Target, a copper/zinc superoxide dismutase domain protein from Paracoccus: MMTRVKTATLLAILAAGPVMAAETTSLSADLADGQDNARGTVEATETPSGMMHVKIQLMDVPQGIYGAHLHETGLCEGPDFKSAGGHLAQDGEDHGVLSENGPHIGDMPNVHVPENGAIIVEYFIPELGADLISDDDGTAFMLHAQADDLTSQPSGDAGDRMLCGVLAEAS

Starting design, an 85-residue minibinder: QLSDKEIEALAKEILGGKGFEKLIELLEGGHLKKVSSITKWFKENGLEEEAAAFREFKEQLNREGEELTTKEAFVKFLQAKQAAQ

Computed backbone of the complex, before any changes:
Amino acid sequence: MMTRVKTATLLAILAAGPVMAAETTSLSADLADGQDNARGTVEATETPSGMMHVKIQLMDVPQGIYGAHLHETGLCEGPDFKSAGGHLAQDGEDHGVLSENGPHIGDMPNVHVPENGAIIVEYFIPELGADLISDDDGTAFMLHAQADDLTSQPSGDAGDRMLCGVLAEAS
Amino acid sequence: QLSDKEIEALAKEILGGKGFEKLIELLEGGHLKKVSSITKWFKENGLEEEAAAFREFKEQLNREGEELTTKEAFVKFLQAKQAAQ
């Protein structure tokens, strides 16, 4: 008389509940030249480390080396973009990483655009938060027509303002 | 170039009133990064019209190609008001 033992295999399904990620702020800008032609995008995203992640995507930009900066006023009035004001800076900062009291918090490395006119670059900016960028002043991303020399005051002798976009919260 | 305390003294002379203790903290703490830092201080001290005037003043300087820091623009704003009195 064979005793049948019923083996109930209990399949435990580990339900991975949604990971509640810390809320992060992402800001974006559409970049245009002084004739309002679309030339790319910029995304700035807060990170848990306290650094700002900045991603620049350019298209249809002539080959060259261009200064890149955040500007203190979120107004991109073409064709000269003077409305954006000066570089985003903390008090007492001078322009450029080669300056003793530099750089401005808004200073970035030069962007090297290849012959095909397209590039993606990413930066990390310490101590930059969305509260500084998306305040009542706003903030503009600026690409200049010439390379930043990393030391000349006030703007690295980078020439005319070529591309501008206002950083705003993504909807 | 005026010191932060000289800037505060000028602000007290030109704007009058009270509540300037926070202004010296902004100047000394390096919090004077953008126009909104000053306009927030103006609004918190009942100076809403001055907040709007300062923002417009800085925006006009920008359009004219004057690349001043916010602190420099604030001093220039106070000096312009002083000259008009």
């Amino acid at each position: 008389m064979m005793t049948r033992v019923k083996t109930a295999t209990l399949l435990a399904i580990l339900a991975a509940g949604p990971v509640m990620a810390a809320e992060t702020t992402s800001l974006s800008a559409d970049l245009a030249d002084g004739q309002d032609n679309a030339r790319g995008t910029v995304e700035a995203t807060e990170t848990p480390s306290g650094m700002m992640h900045v991603k620049i995507q350019l298209m249809d930009v002539p080959q060259g080396i261009y200064g890149a900066h955040l500007h203190e006023t979120g107004l991109c009035e073409g064709p000269d973009f003077k409305s954006a004001g000066g570089h985003l800076a903390q008090d007492g900062e001078d322009h450029g990483v080669l300056s003793e009291n530099g750089p401005h918090i808004g200073d970035m490395p030069n962007v090297h655009v290849p012959e095909n006119g397209a590039i993606i670059v990413e930066y990390f900016i310490p101590e930059l938060g969305a509260d500084l960028i998306s305040d009542d002043d706003g903030t503009a991303f600026m690409l200049h027509a010439q390379a930043d020399d990393l030391t000349s005051q006030p703007s690295g002798d980078a020439g005319d303002r070529m591309l501008c976009g206002v950083l705003a919260e993504a909807s | 170039q005026l010191s932060d305390k000289e800037i505060e003294a000028l602000a007290k002379e030109i704007l009058g009133g009270k509540g300037f203790e926070k202004l010296i903290e902004l100047l000394e703490g390096g919090h004077l990064k953008k126009v909104s830092s000053i306009t927030k201080w103006f609004k918190e001290n009942g100076l809403e019209e001055e907040a709007a005037a300062f923002r417009e003043f800085k925006e006009q300087l920008n359009r004219e190609g004057e690349e001043l820091t916010t602190k420099e623009a604030f001093v220039k704003f106070l000096q312009a008001k002083q000259a008009a009195q």

The site is mostly loops and rich in acid, including the target's Glu72, Glu77, Asp91 and Asp135 to Asp137. Its Leu75, Leu88 and Leu132 offer nonpolar surface. All structures and binding outcomes here are computed rather than measured. Mutations always refer to the binder, and each mutant is compared with the parent sequence, the best design so far.

Problem: What follows from Lys33Pro, in the loop before helix 3, with Ser37Phe and Lys43Arg in that helix?

Solution: The combination is predicted to be beneficial and becomes the parent sequence. Pro33 rests against target Gln90, which lysine only grazes, and Phe37 reaches target Leu132, where serine has no steady partner. Arg43 preserves the salt bridge to target Asp136. Added packing plausibly helps, though no mutation is tested alone.

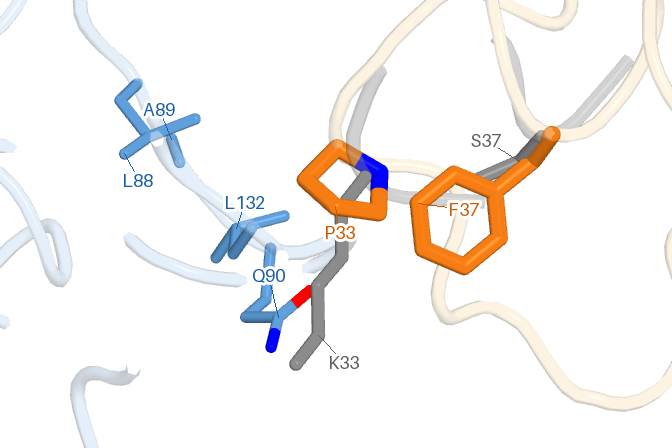
Lys33Pro and Ser37Phe near target Gln90 and Leu132, with old side chains gray, new ones orange and target residues blue. Dashes in these pictures mark polar contacts in a single prediction; the text counts only contacts that most of the models share.

Problem: How do His31Asn in the loop and Lys40Glu in helix 3 fare?

Solution: This mutant outperforms in silico, and both mutations carry forward. Histidine only skims target Gln90 and Asp91, whereas the asparagine amide hydrogen-bonds to Gln90 and the Asp91 backbone. Position 40 has no steady contact either way, but its contribution cannot be separated.

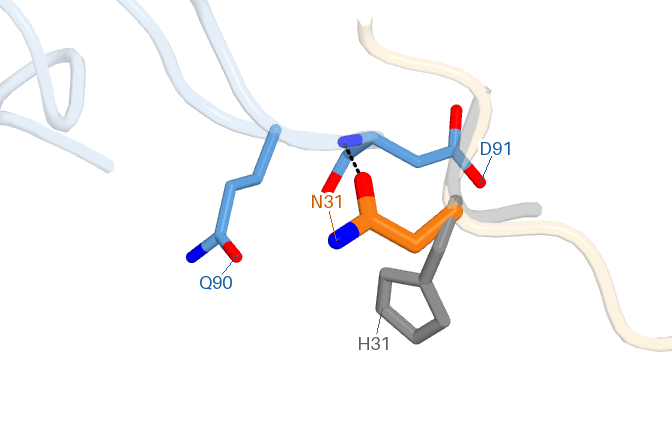
His31Asn beside target Gln90 and Asp91.

Problem: What about Lys34Arg in the loop, with Val35Ile and Ser36Lys at the start of helix 3?

Solution: They are expected to hurt badly and are dropped. Arg34 adds a salt bridge to target Asp137 but gives up lysine's packing against target Leu88 and Leu132 and its hydrogen bond to Thr139. Lys36 loses serine's hydrogen bond to target Asp135, and binder Asn31 loses its new bonds. Bulkier side chains may fit poorly despite suitable charge.

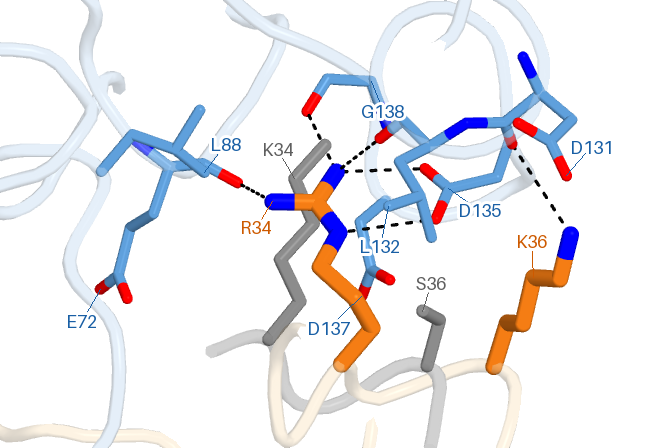
Lys34Arg and Ser36Lys among target Leu88, Leu132, Asp135 and Asp137.

Problem: What comes of Gly16Lys in an earlier loop, Ile24Lys in helix 2 and Phe54Leu in helix 4?

Solution: The set is expected to help and joins the parent sequence. None of these positions steadily touches the target, before or after. Binder Ser36 gains packing against target Asp137, while binder Asn31 loses a bond to the target's Asp91 backbone. These contacts do not explain the gain; extra positive charge may suit the acidic target.

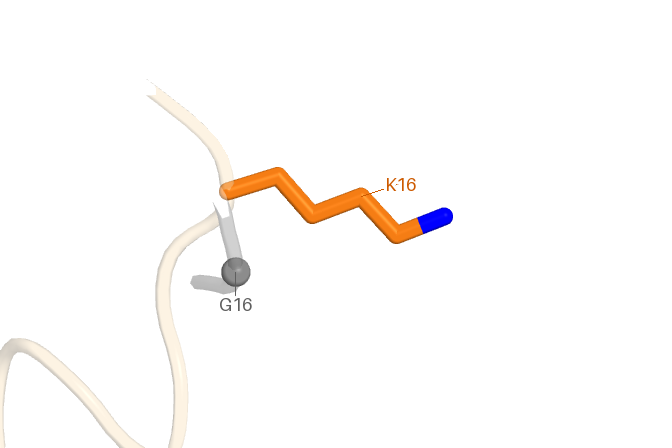
Gly16Lys, with no target residue close enough to draw.

Problem: How does the loop respond to Asn31Lys and Pro33Val?

Solution: The mutant underperforms in silico. Lys31 loses asparagine's hydrogen bonds to target Gln90 and Asp91. Proline by now lies against target Leu132, and valine extends that contact to Ala89 and Gln90, but binder Arg55 loses its salt bridge to target Asp136. Broader packing apparently cannot replace the polar links.

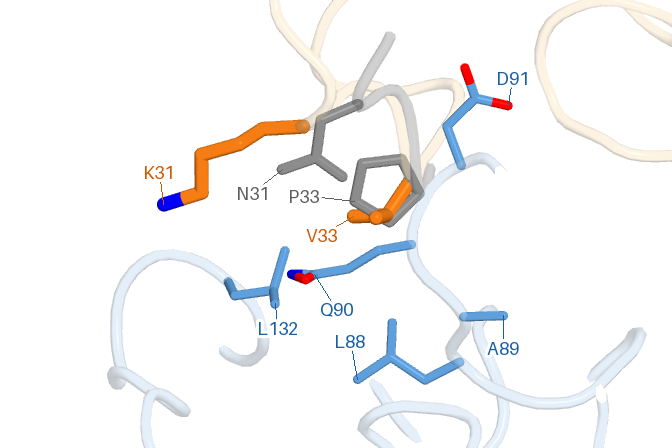
Asn31Lys and Pro33Val near target Gln90, Asp91 and Leu132.

Problem: What if the same loop takes Gly30Arg, Leu32His and Lys34Arg?

Solution: These are predicted to be strongly deleterious. Arg30, like glycine, only brushes target Asp91, and His32 loses leucine's backbone bond to it. Arg34 keeps the salt bridge to target Asp135, but neither it nor binder Phe37 packs against target Leu132 any longer, a possible cause.

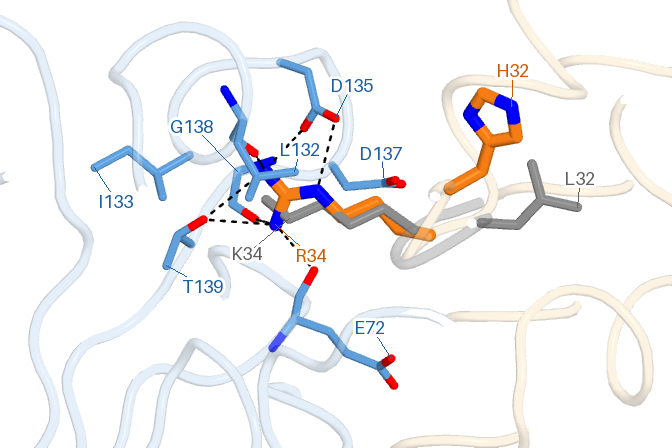
Lys34Arg and Leu32His, with target Glu72, Leu132 and Asp135.

Problem: What do Arg43Leu in helix 3 and Arg55Met in helix 4 do?

Solution: The pair is expected to hurt. Both arginines form salt bridges with target Asp136. Leu43 hardly reaches it, and Met55 lies against it and Asp137 without balancing their charge, which probably explains the decline.

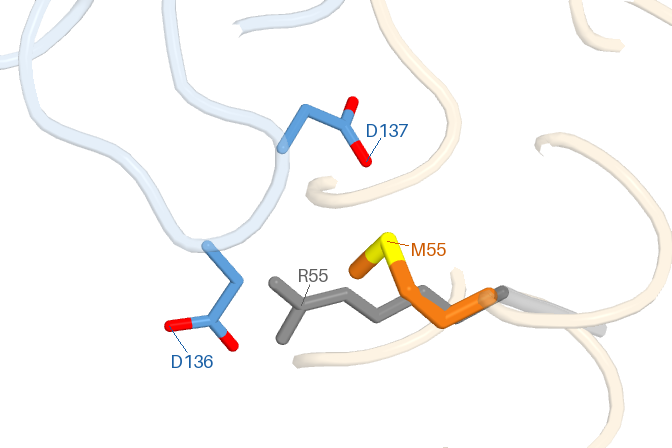
Arg55Met beside target Asp136 and Asp137.

Problem: Where do the loop mutations Gly30Val and Asn31His lead, together with Val35Ala?

Solution: This mutant underperforms by a wide margin in silico. His31 still touches target Gln90 but lacks asparagine's hydrogen bonds. Val30 remains marginal to target Asp91, and Ala35 keeps the backbone bond to target Asp137. Losing glycine's flexibility or valine's bulk may add to the cost.

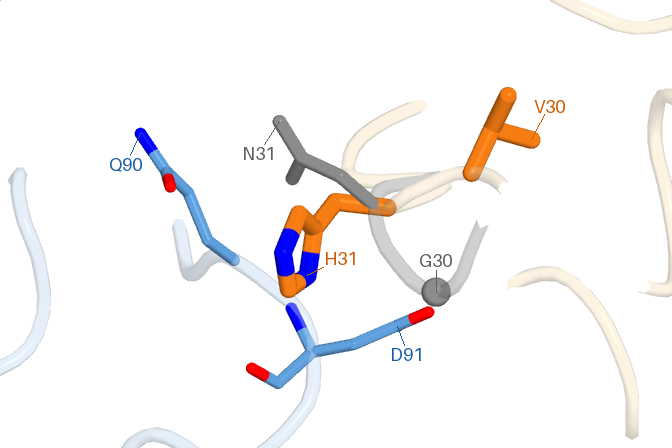
Asn31His and Gly30Val near target Gln90 and Asp91.

Problem: What happens when Lys34Arg and Val35Ile accompany Gly65Pro, in the loop after helix 4?

Solution: The predicted effect is severely deleterious. No reliable bound arrangement emerges, so new contacts cannot be read. In the parent sequence, Lys34 and Val35 both engage target Asp137, while Gly65 scarcely meets target Lys82. Every Arg34 mutant fares far worse, which casts suspicion on arginine without isolating it.

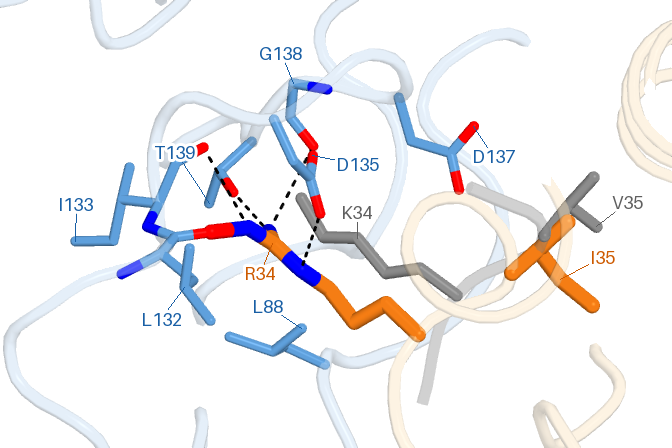
Lys34Arg and Val35Ile, with target Leu132, Asp135 and Asp137.

Problem: How do Leu32Arg and Leu68Tyr, in separate loops, compare with the parent sequence?

Solution: They underperform in silico. Arg32 forms no salt bridge with target Asp91 and loses the backbone bond to it, while binder Asn31 lets go of target Gln90. Tyr68 lacks even leucine's faint contact with target Glu72. The loop around position 32 may have shifted.

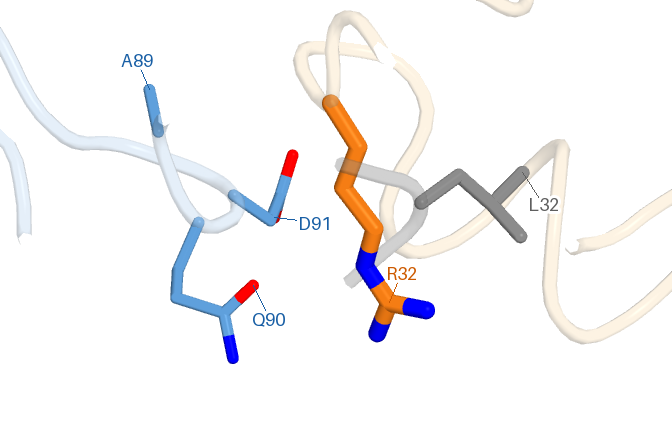
Leu32Arg near target Ala89, Gln90 and Asp91.

Problem: What results from Asn31Gln and Lys34Asn in the loop, plus Lys58Arg in helix 4?

Solution: They are expected to hurt greatly, and the binder cannot be placed with confidence. Neutral, short Asn34 probably cannot reproduce lysine's grip around target Asp135. The other mutations also put contacts at risk: Asn31 bonds to target Gln90, and Lys58 pairs with target Glu72.

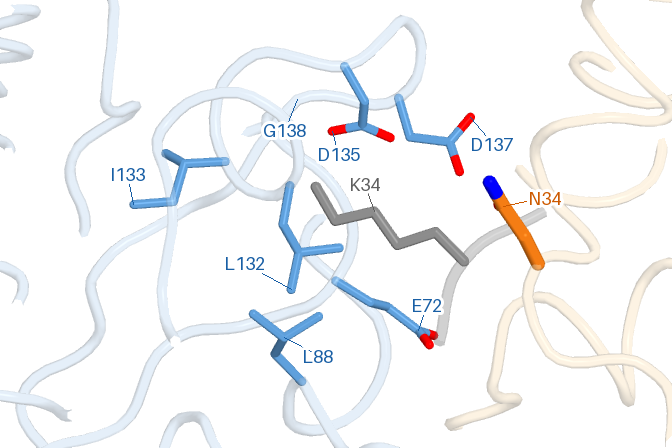
Lys34Asn laid onto the parent sequence's pose, near target Leu132, Asp135 and Asp137.

Problem: What is the effect of Glu59Thr in helix 4 and Lys71Arg in helix 5?

Solution: It is predicted to be neutral, so the parent sequence stays. Thr59 gives up most of glutamate's contact with target Leu75, while Arg71 turns a glancing approach to target Asp91 into a salt bridge. The changes may cancel, or both may matter little.

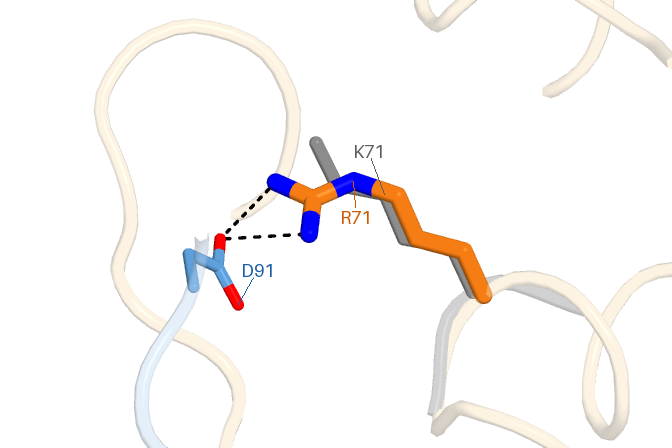
Lys71Arg beside target Asp91.

Problem: How do Gly30Val and Ser36Lys behave as a pair?

Solution: In silico, they underperform heavily. Lys36 exchanges serine's hydrogen bond to target Asp135 for a salt bridge and reaches the Asp131 backbone. Val30 still only grazes target Asp91, to which binder Leu32 loses its backbone bond. Both mutations appear in earlier poor mutants, suggesting these positions prefer small residues.

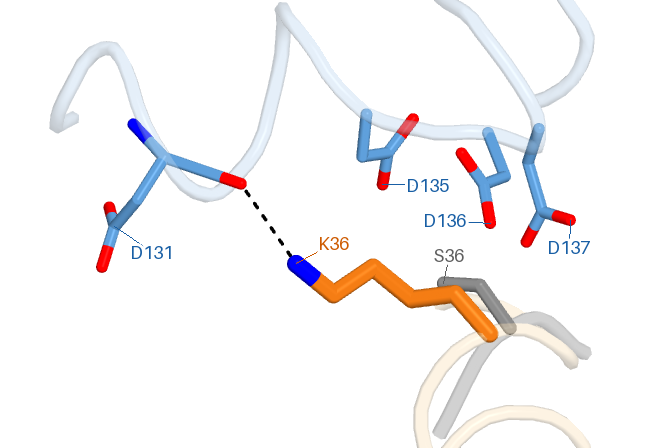
Ser36Lys among target Asp131, Asp135, Asp136 and Asp137.

Problem: What do the loop mutations Gly30Phe, Pro33Ile and Gly65Glu bring?

Solution: They are predicted to be highly deleterious. Ile33 spreads beyond proline's contact onto target Leu88, Ala89 and Gln90, and Glu65 gains a salt bridge with target Lys82. However, Phe30 finds no steady partner, and binder Leu32 loses its bond to target Asp91. Replacing glycines and proline may distort the loops enough to outweigh the gains.

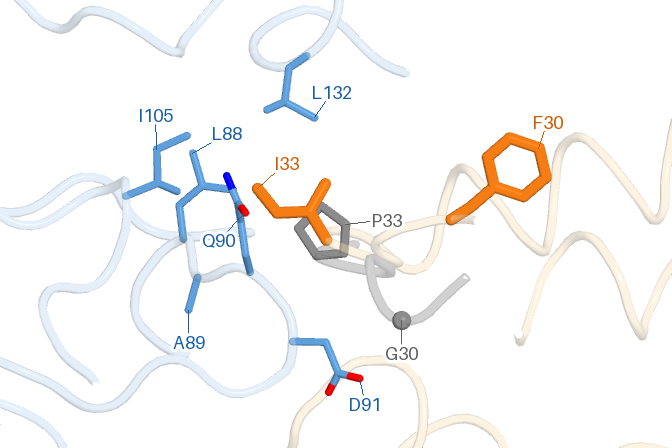
Pro33Ile and Gly30Phe near target Leu88, Gln90, Asp91 and Leu132.

Problem: What about Leu32Lys in the loop with Asn62Met in helix 4?

Solution: Together they are expected to hurt substantially. Lys32 loses the backbone bond to target Asp91, and binder Asn31 releases target Gln90. Met62 touches target Thr73 and Gly85 but lacks the amide that bonds to Thr73 and the Ser83 backbone. Either loss could be responsible.

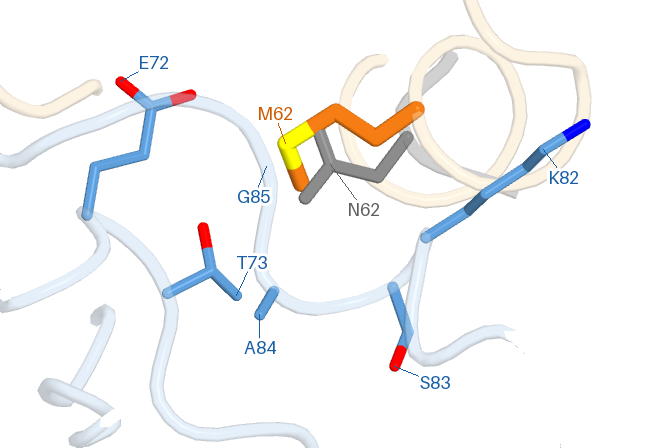
Asn62Met near target Thr73, Ser83 and Gly85.

The best design carries Gly16Lys, Ile24Lys, His31Asn, Lys33Pro, Ser37Phe, Lys40Glu, Lys43Arg and Phe54Leu. It far outperforms the start in silico, with a confidently predicted interface.

Final sequence: QLSDKEIEALAKEILKGKGFEKLKELLEGGNLPKVSFITEWFRENGLEEEAAALREFKEQLNREGEELTTKEAFVKFLQAKQAAQ

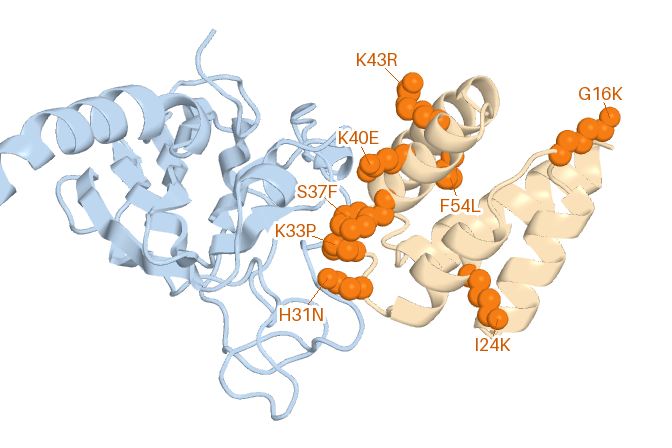
The final complex, with the target pale blue, the binder pale orange and side chains that differ from the start as orange spheres.

The predictions favor an interface centered on binder positions 30 to 37. Lys34 pairs its charge with target Asp135 and lays its chain against target Leu88 and Leu132. Pro33 and Phe37 add nonpolar cover on Leu132, and small, polar Ser36 bonds to Asp135. Asn31 offers an amide to target Gln90, while the binder backbone bonds to target Asp91 and Asp137.

Around this center, they favor arginines at 43 and 55 facing target Asp136, and an amide at 62. Binder Lys58, Arg63 and Glu67 complement target Glu72, Glu77 and Arg161, respectively. Although mutations are always tested in groups, the predictions argue against replacing Gly30, Asn31, Leu32, Pro33 or Lys34, putting lysine at 36, or trading polar anchors for nonpolar side chains. Even at this acidic site, positive charge appears useful only where it fits.